Mutating a nanobody against a Pirellulaceae transcriptional regulator

The target was a zinc-responsive transcriptional regulator from Pirellulaceae, possibly just one domain of it. Its site consisted of helical surfaces and adjoining loops, with hydrophobic side chains bordered by charged ones.

Target sequence: MSVDERQAKPRFIDMLRVGEAADFLGVCKETLRNWDRSGKLVPKRNPVTGYRYYKQEDLERFFKKVVEERGDA

Starting nanobody (120 residues): QVQLQESGGGLVQPGGSLRLSCAASGSSSGPYNMGWYRQTPGNQRELVATITSFGYTLYADSLKGRFTISRENAENTVYLQMNSLKPEDTAIYYCKYFRLDGLGRTEDYWGQGTQVTVSS

Predicted structure:
């Protein structure tokens, strides 16, 4: 998608539920729950279904920060 | 204890291609991530690409389009396909295996590195 259409779309199109977000970040769901409770990474709620979701762009930003900070271990 | 074995490095001419492999052994249950980093003398290791357990990939911006990371979950192996290689890509390439825990800490494991040299 970085090709180009530039993410020019004006709204969220890649929303991941808790299980998909856990897979994206390489953690278990309980890790995400802990981060939600601690405020480290907080999901939004779908106003229609009430389910928690994460925007893919927010997960990418979070993950990129993590992998860049750990690159010199 | 996770052990990583990289392979596939070597000498290649500019414009050429190489495919790096990294096999993980000793992994436990649960999701994990793998990736490739590279390092030249006197510099810090820099991110090349990572791939999550679900298959999402992230690349360093400067390398997108030339390098592709993939994984074979049945064999706990990650690959880096490197195309259109340039002399600037000469480096030691390191495989990384890591997890995040509930406290934000990781268990990081690194391979020994495989040399990639791009020279005419």
């Amino acid at each position: 998608m970085s090709v180009d259409e530039r993410q020019a779309k004006p709204r969220f199109i890649d929303m991941l539920r808790v299980g998909e977000a856990a897979d994206f970040l390489g953690v278990c769901k309980e890790t995400l729950r802990n981060w939600d409770r601690s405020g480290k990474l907080v999901p939004k709620r779908n106003p229609v279904t009430g389910y928690r979701y994460y925007k893919q762009e927010d997960l990418e930003r979070f993950f990129k920060k993590v992998v860049e900070e750990r690159g010199d271990a | 204890q996770v052990q990583l074995q990289e392979s596939g490095g070597g000498l290649v001419q500019p414009g050429g291609s190489l495919r790096l492999s990294c096999a993980a052994s000793g992994s436990s249950s649960g999701p994990y991530n793998m990736g490739w980093y590279r390092q030249t003398p006197g510099n810090q290791r820099e991110l090349v690409a990572t791939i999550t357990s679900f298959g999402y990939t992230l690349y360093a911006d400067s390398l997108k389009g030339r390098f592709t990371i993939s994984r074979e979950n049945a064999e706990n192996t990650v690959y880096l396909q490197m195309n259109s290689l340039k002399p600037e890509d000469t480096a030691i390439y390191y495989c990384k295996y890591f997890r995040l825990d509930g406290l934000g800490r990781t268990e990081d494991y690194w391979g020994q590195g495989t040399q990639v040299t791009v020279s005419s």

Numbering runs sequentially along each chain, without an antibody scheme. All structures and outcomes here came from computation, not from binding measurements.

Initially, the nanobody's CDR1 and CDR2 loops lay against target Asp23 to Val27 and Phe63, while CDR3 reached target Trp35, Val66, Val67 and Arg70. Each round mutated the best design so far and was compared with it.

In round 1, N33D, G102L and L103V were expected to leave affinity about the same. Binder Asn33 had hydrogen bonded to the backbone of target Leu25, Gly102 had bonded to target Trp35, and Leu103 had grazed target Lys40. The variant could not be placed reliably, so the fate of those contacts was unknown.

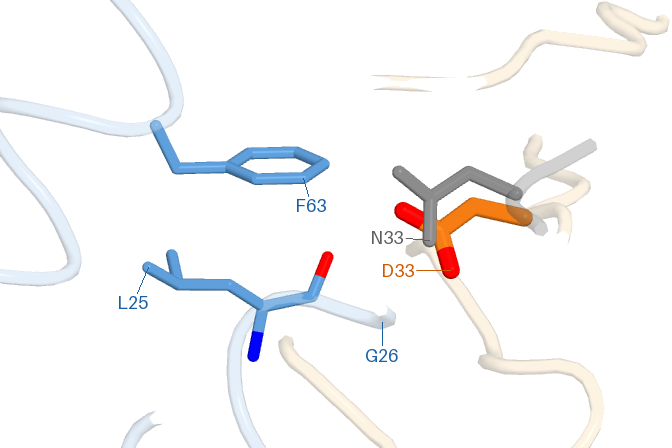
N33D near target Leu25, Gly26 and Phe63, with the old side chain gray, the new one orange and target residues blue. The close-ups each come from a single predicted structure, whose polar contacts are dashed; the text goes by what most predictions agree on, which may be fewer bonds.

Round 2 combined Y56R, F98Y and D108E, which were expected to reduce affinity. Binder Tyr56 had rested on target Leu16 and Phe24, Phe98 on target Phe63 and Val67, and Asp108 had paired with target Arg70. Adding polarity at the two hydrophobic contacts may have hurt, but no dependable pose emerged.

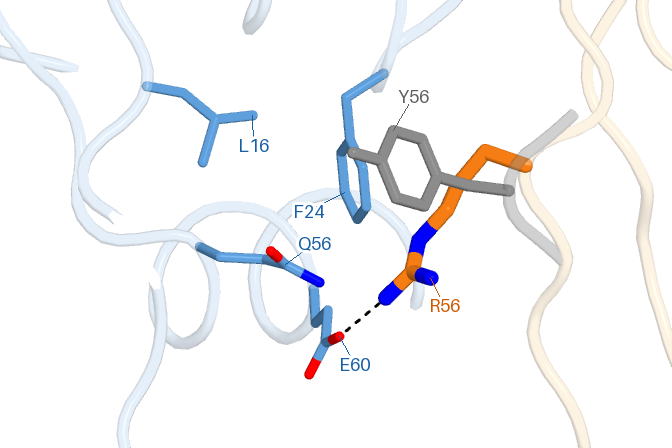
Y56R near target Leu16, Phe24 and Glu60.

No real change in affinity was expected from T52M in round 3. This CDR2 threonine had touched target Phe24 and Phe63 and hydrogen bonded to the Phe24 backbone. Methionine lost that bond but added packing against target Leu25, plausibly an even trade.

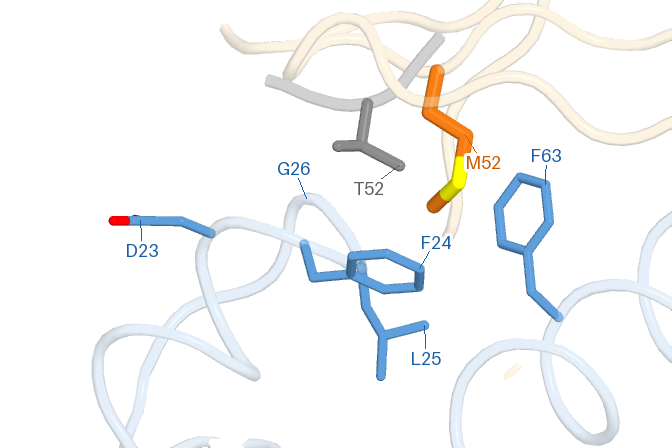
T52M near target Phe24, Leu25 and Phe63.

Round 4 tried T50S, Y56F and T106S, with little expected effect on affinity. These removed a methyl from the residue facing target Phe63 and Val67, a hydroxyl from the ring on target Phe24, and a methyl from the threonine bonded to target Arg70. The new contacts were uncertain.

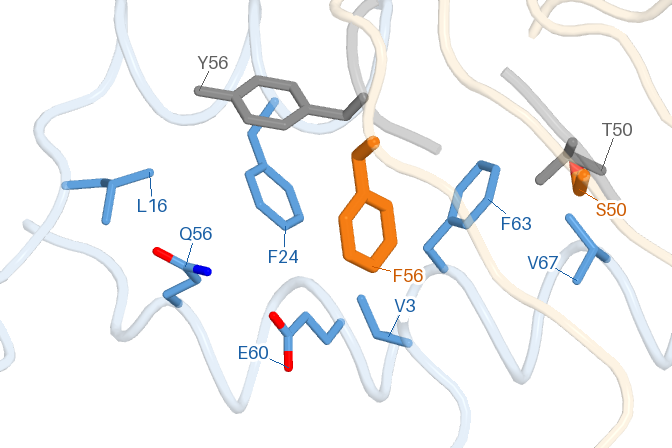
Y56F and T50S near target Leu16, Phe24, Phe63 and Val67.

N33D alone, in round 5, left expected affinity essentially unchanged. Aspartate lacks the amide donor this CDR1 asparagine could offer the backbone of target Leu25, but an unreliable pose left that bond's value unresolved.

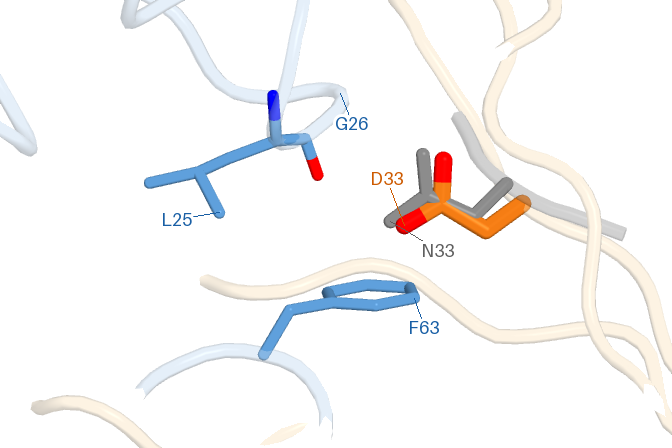
N33D near target Leu25, Gly26 and Phe63.

Round 6 made Y32F in CDR1, and expected affinity held steady. The tyrosine had only brushed target Gly26, so its hydroxyl probably contributed little, although the variant's placement was doubtful.

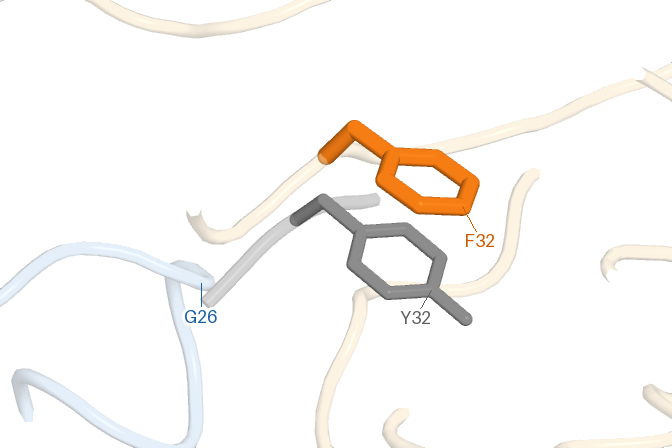
Y32F beside target Gly26.

For Y32N in round 7, the expectation was similar affinity. Asparagine kept the faint contact with target Gly26, suggesting that the ring was dispensable too.

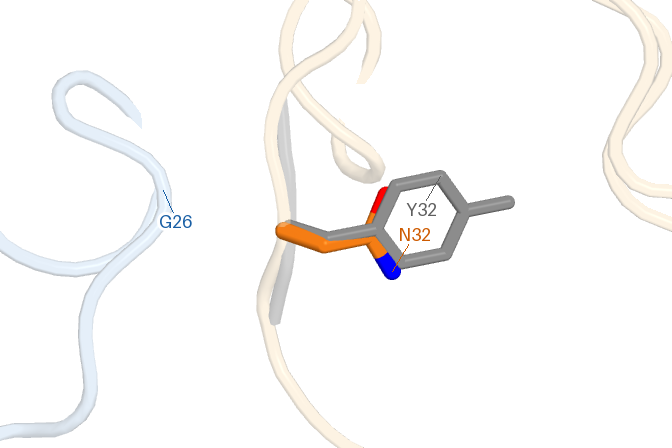
Y32N beside target Gly26.

Round 8 brought S53P, K96R and L103V, together expected to be neutral for affinity. Binder Ser53 had hydrogen bonded to the backbone of target Asp23, while Lys96 skimmed target Val67 and Arg70, and Leu103 target Lys40. No trustworthy model showed how the replacements sat.

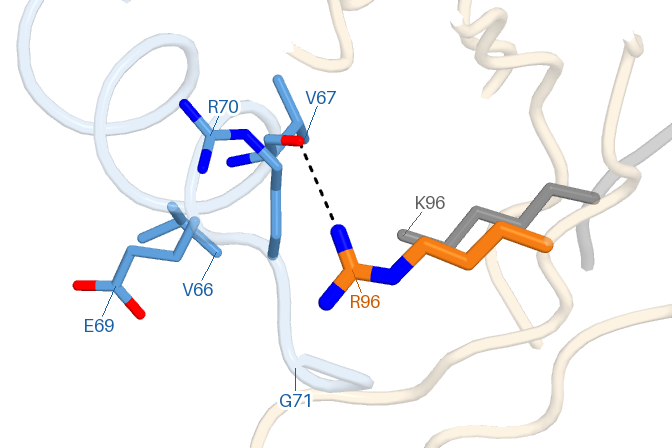
K96R near target Val66, Val67 and Arg70.

D108E alone, in round 9, was not expected to alter affinity appreciably. Glutamate kept the charge behind CDR3's salt bridge to target Arg70, though the pose was too uncertain to confirm the pairing. This pointed toward the aromatic replacements as the likelier problem in round 2.

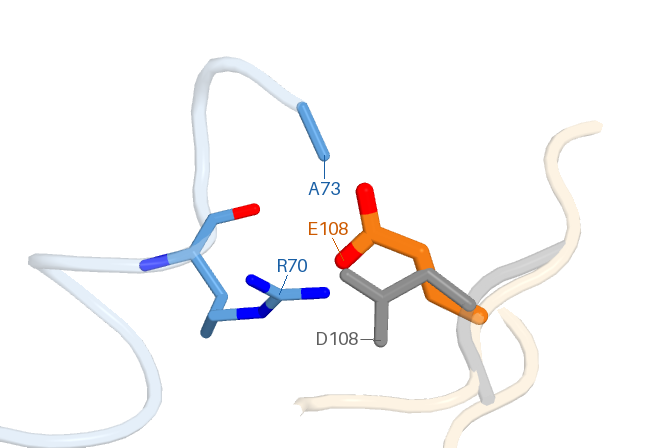
D108E near target Arg70 and Ala73, with the variant laid onto the earlier design's pose.

In round 10, P31S, F54L and F98N were expected to reduce affinity. Binder Pro31 had lain against target Gly26 and Val27, Phe54 against target Asp23, and Phe98 against target Phe63 and Val67. Losing three rings probably cost packing, but no clear binding mode was found.

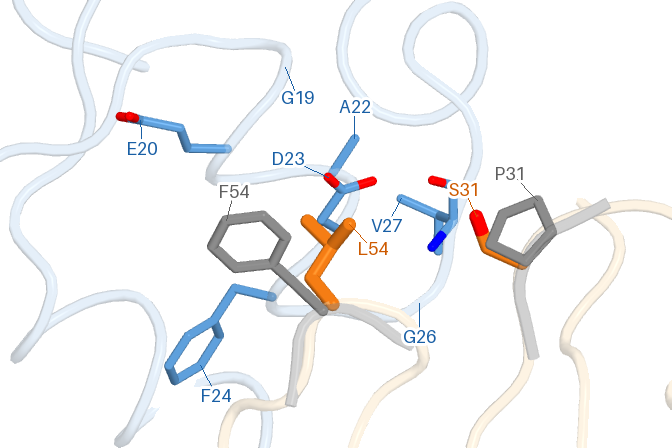
P31S and F54L near target Asp23, Gly26 and Val27, with the variant laid onto the earlier design's pose.

Round 11 introduced L100F in CDR3, which was expected to enhance affinity. Leucine had contacted target Val27, Trp35 and Val66, and the larger ring also reached target Phe63. The nanobody shifted, bringing its Phe54 onto target Phe24 and its Tyr56 onto target Glu60, while its Gly102 lost the bond to target Trp35. Broader packing apparently outweighed the losses, and this became the best design so far.

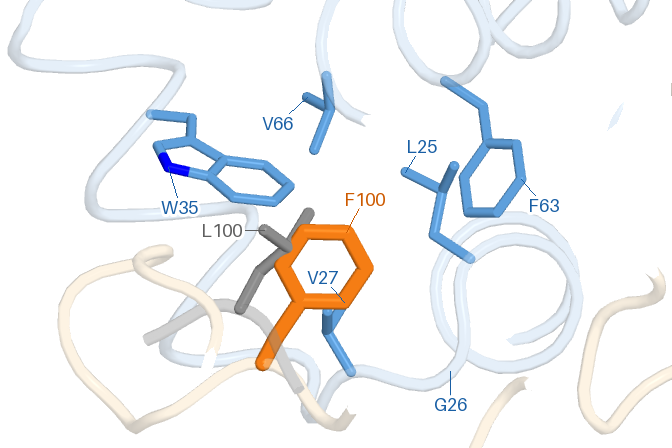
L100F near target Val27, Trp35, Phe63 and Val66.

Expected affinity barely moved with S53P in round 12. In the shifted pose, serine only grazed target Gly26, as did proline. Binder Asp101 gained a backbone hydrogen bond to target Thr31, perhaps offsetting the lost contact between binder Phe54 and target Phe24.

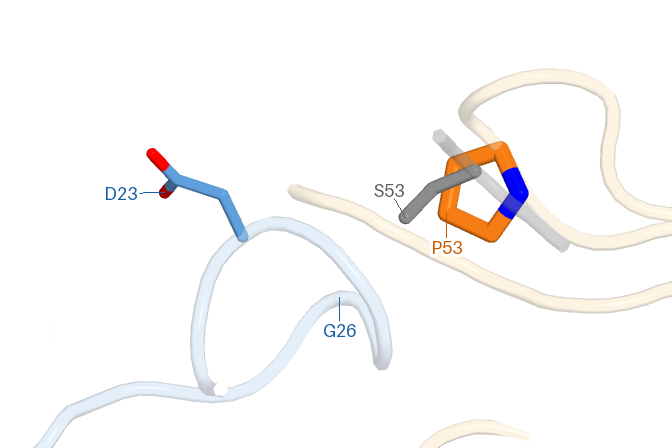
S53P near target Asp23 and Gly26.

R105S, in round 13, was expected to make little difference to affinity. The CDR3 arginine had no steady partner and serine merely brushed target Arg70, consistent with a peripheral position.

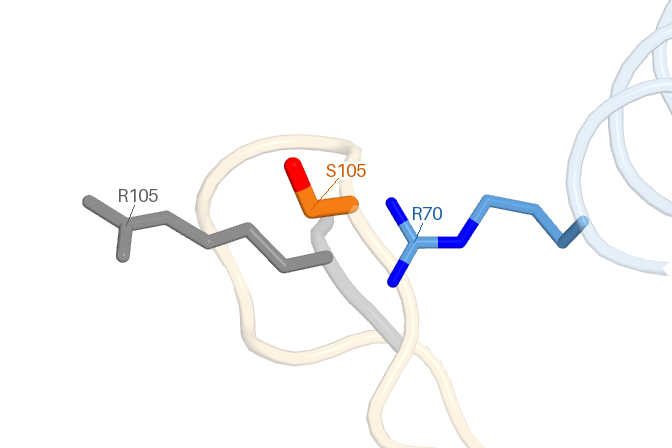
R105S beside target Arg70.

With P31I, L58I and D101A, round 14 was expected to reduce affinity. Binder Pro31 had touched target Gly26, Leu58 target Lys64, and Asp101, lightly, target Thr31. Isoleucine's branching may have fitted poorly, but without a credible pose the cause stayed open.

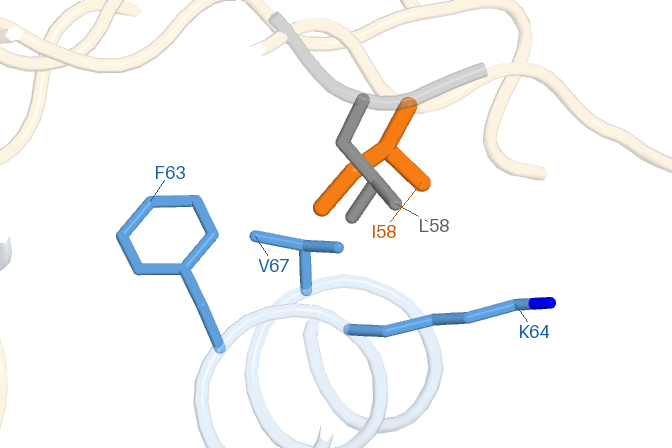
L58I near target Phe63, Lys64 and Val67.

Round 15 made F54Y, F98W and F100L, a set expected to enhance affinity greatly. Binder Tyr54 kept phenylalanine's contacts with target Asp23 and Phe24, added Leu16 and Glu20, and bonded backbone to backbone with Asp23. Binder Trp98 extended its position's reach from target Phe63 and Val67 to Val66. The restored Leu100 gave up target Phe63 but formed a backbone hydrogen bond with target Gly26.

The pose shifted, sacrificing framework contacts with target Lys64 and Val67. Since leucine had been the weaker choice in round 11, the preferred size at position 100 probably depended on its neighbors. All three mutations were carried forward.

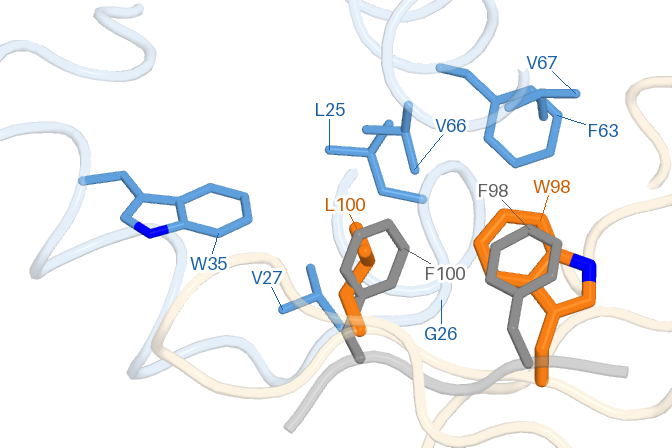
F100L and F98W near target Gly26, Val27, Phe63, Val66 and Val67.

A large reduction in affinity was expected from Y54H, L58I and G104W in round 16. Histidine offered a smaller ring for the target's Leu16 and Phe24, isoleucine reshaped the contact with target Phe63, Lys64 and Val67, and tryptophan added bulk beside target Trp35. Any could have contributed, and the model was too uncertain to say which.

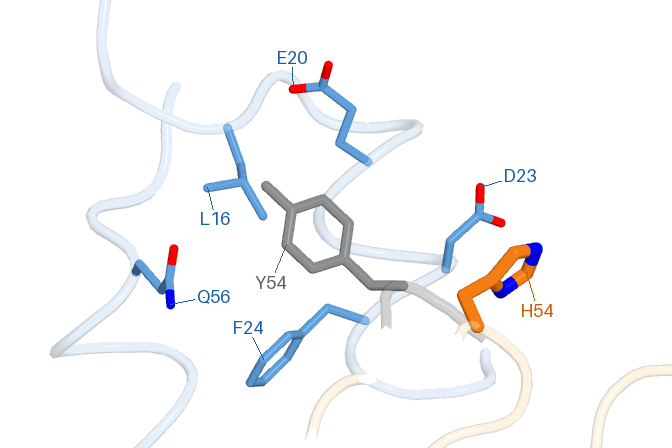
Y54H near target Leu16, Glu20, Asp23 and Phe24.

In round 17, Y54K, L58V and R105K were expected to reduce affinity sharply. Of the tyrosine's target partners, Lys54 kept only Asp23, without the backbone bond, and formed no salt bridge despite the nearby acids. The shorter Val58 kept target Phe63 but lost Lys64 and Val67. Binder position 105 still had no steady partner, so lost CDR2 contacts were the likelier explanation.

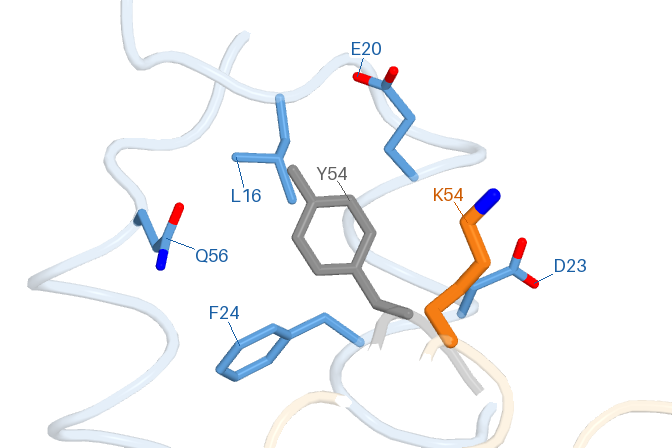
Y54K near target Leu16, Glu20, Asp23 and Phe24.

Round 18 combined T50I, S53P and T106D, which were expected to enhance affinity substantially. Where threonine had touched only target Phe63, Ile50 also covered Val67, a good match for its nonpolar side chain. Binder Pro53 lost serine's backbone bond to target Asp23 but nestled against Asp23 and Gly26. Binder Asp106 dropped threonine's contact with target Arg70, while Leu100 gained target Leu25 and Phe63. Fuller hydrophobic packing may explain the gain, though no mutation could be credited alone. All three were kept.

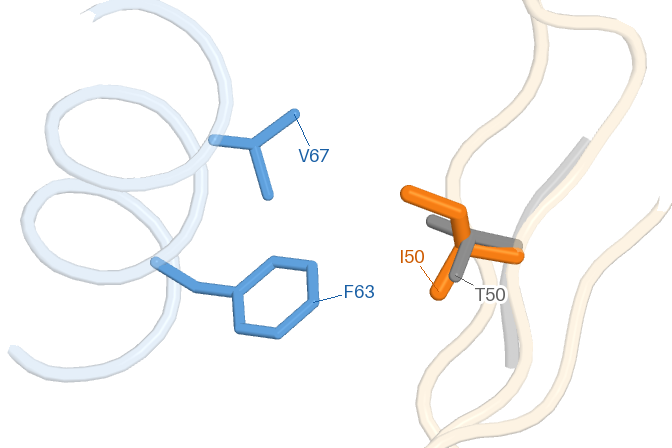
T50I near target Phe63 and Val67.

Round 19 tried T52S, Y56R and D101E, and a steep reduction in affinity was expected. Binder Thr52 and Tyr56 had both pressed on target Phe24 and Phe63, while Asp101 had hydrogen bonded to target Thr31 and the Cys28 backbone. Removing packing surface and lengthening that acid may have spoiled a close fit, but the variant lacked a reliable pose.

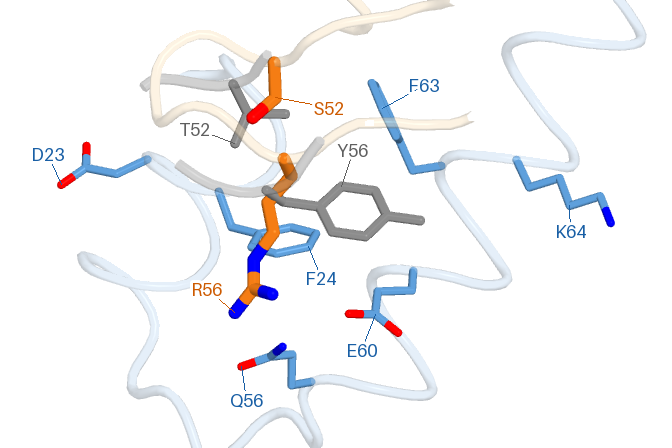
Y56R and T52S near target Phe24, Glu60 and Phe63.

The best design overall came from round 18 and differed from the start by T50I, S53P, F54Y, F98W and T106D. Its interface was confidently modelled, and its expected affinity was far higher.

Final sequence: QVQLQESGGGLVQPGGSLRLSCAASGSSSGPYNMGWYRQTPGNQRELVAIITPYGYTLYADSLKGRFTISRENAENTVYLQMNSLKPEDTAIYYCKYWRLDGLGRDEDYWGQGTQVTVSS

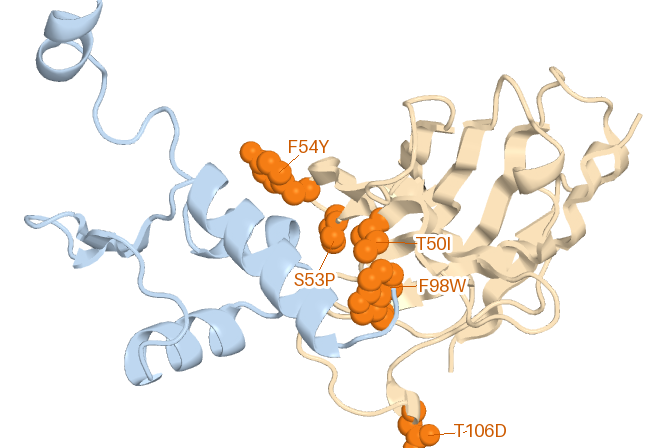
The final complex, with the target pale blue, the binder pale orange and side chains that differ from the start as orange spheres.

The predictions favored broad nonpolar coverage of target Phe24, Leu25, Val27, Phe63, Val66 and Val67. On the binder, that meant aromatic rings at 54 and 56, aliphatic side chains at 50, 58 and 100, and prolines at 31 and 53 against target Gly26. Binder Trp98 arrived with a large predicted gain, although it was not among the final model's clear contacts.

Around this core, the favored design used small polar residues, with binder Asn33, Thr52 and Asp101 bonding to the target backbone. Binder Asp108 paired with target Arg70, and binder Lys96 with target Asp72. Binder positions 32 and 105 appeared tolerant. The predictions argued against replacing the rings at 54 and 56 with smaller or positively charged residues, making position 98 more polar, or swapping Leu58 for isoleucine or valine, though each warning came from mutations tested in combination.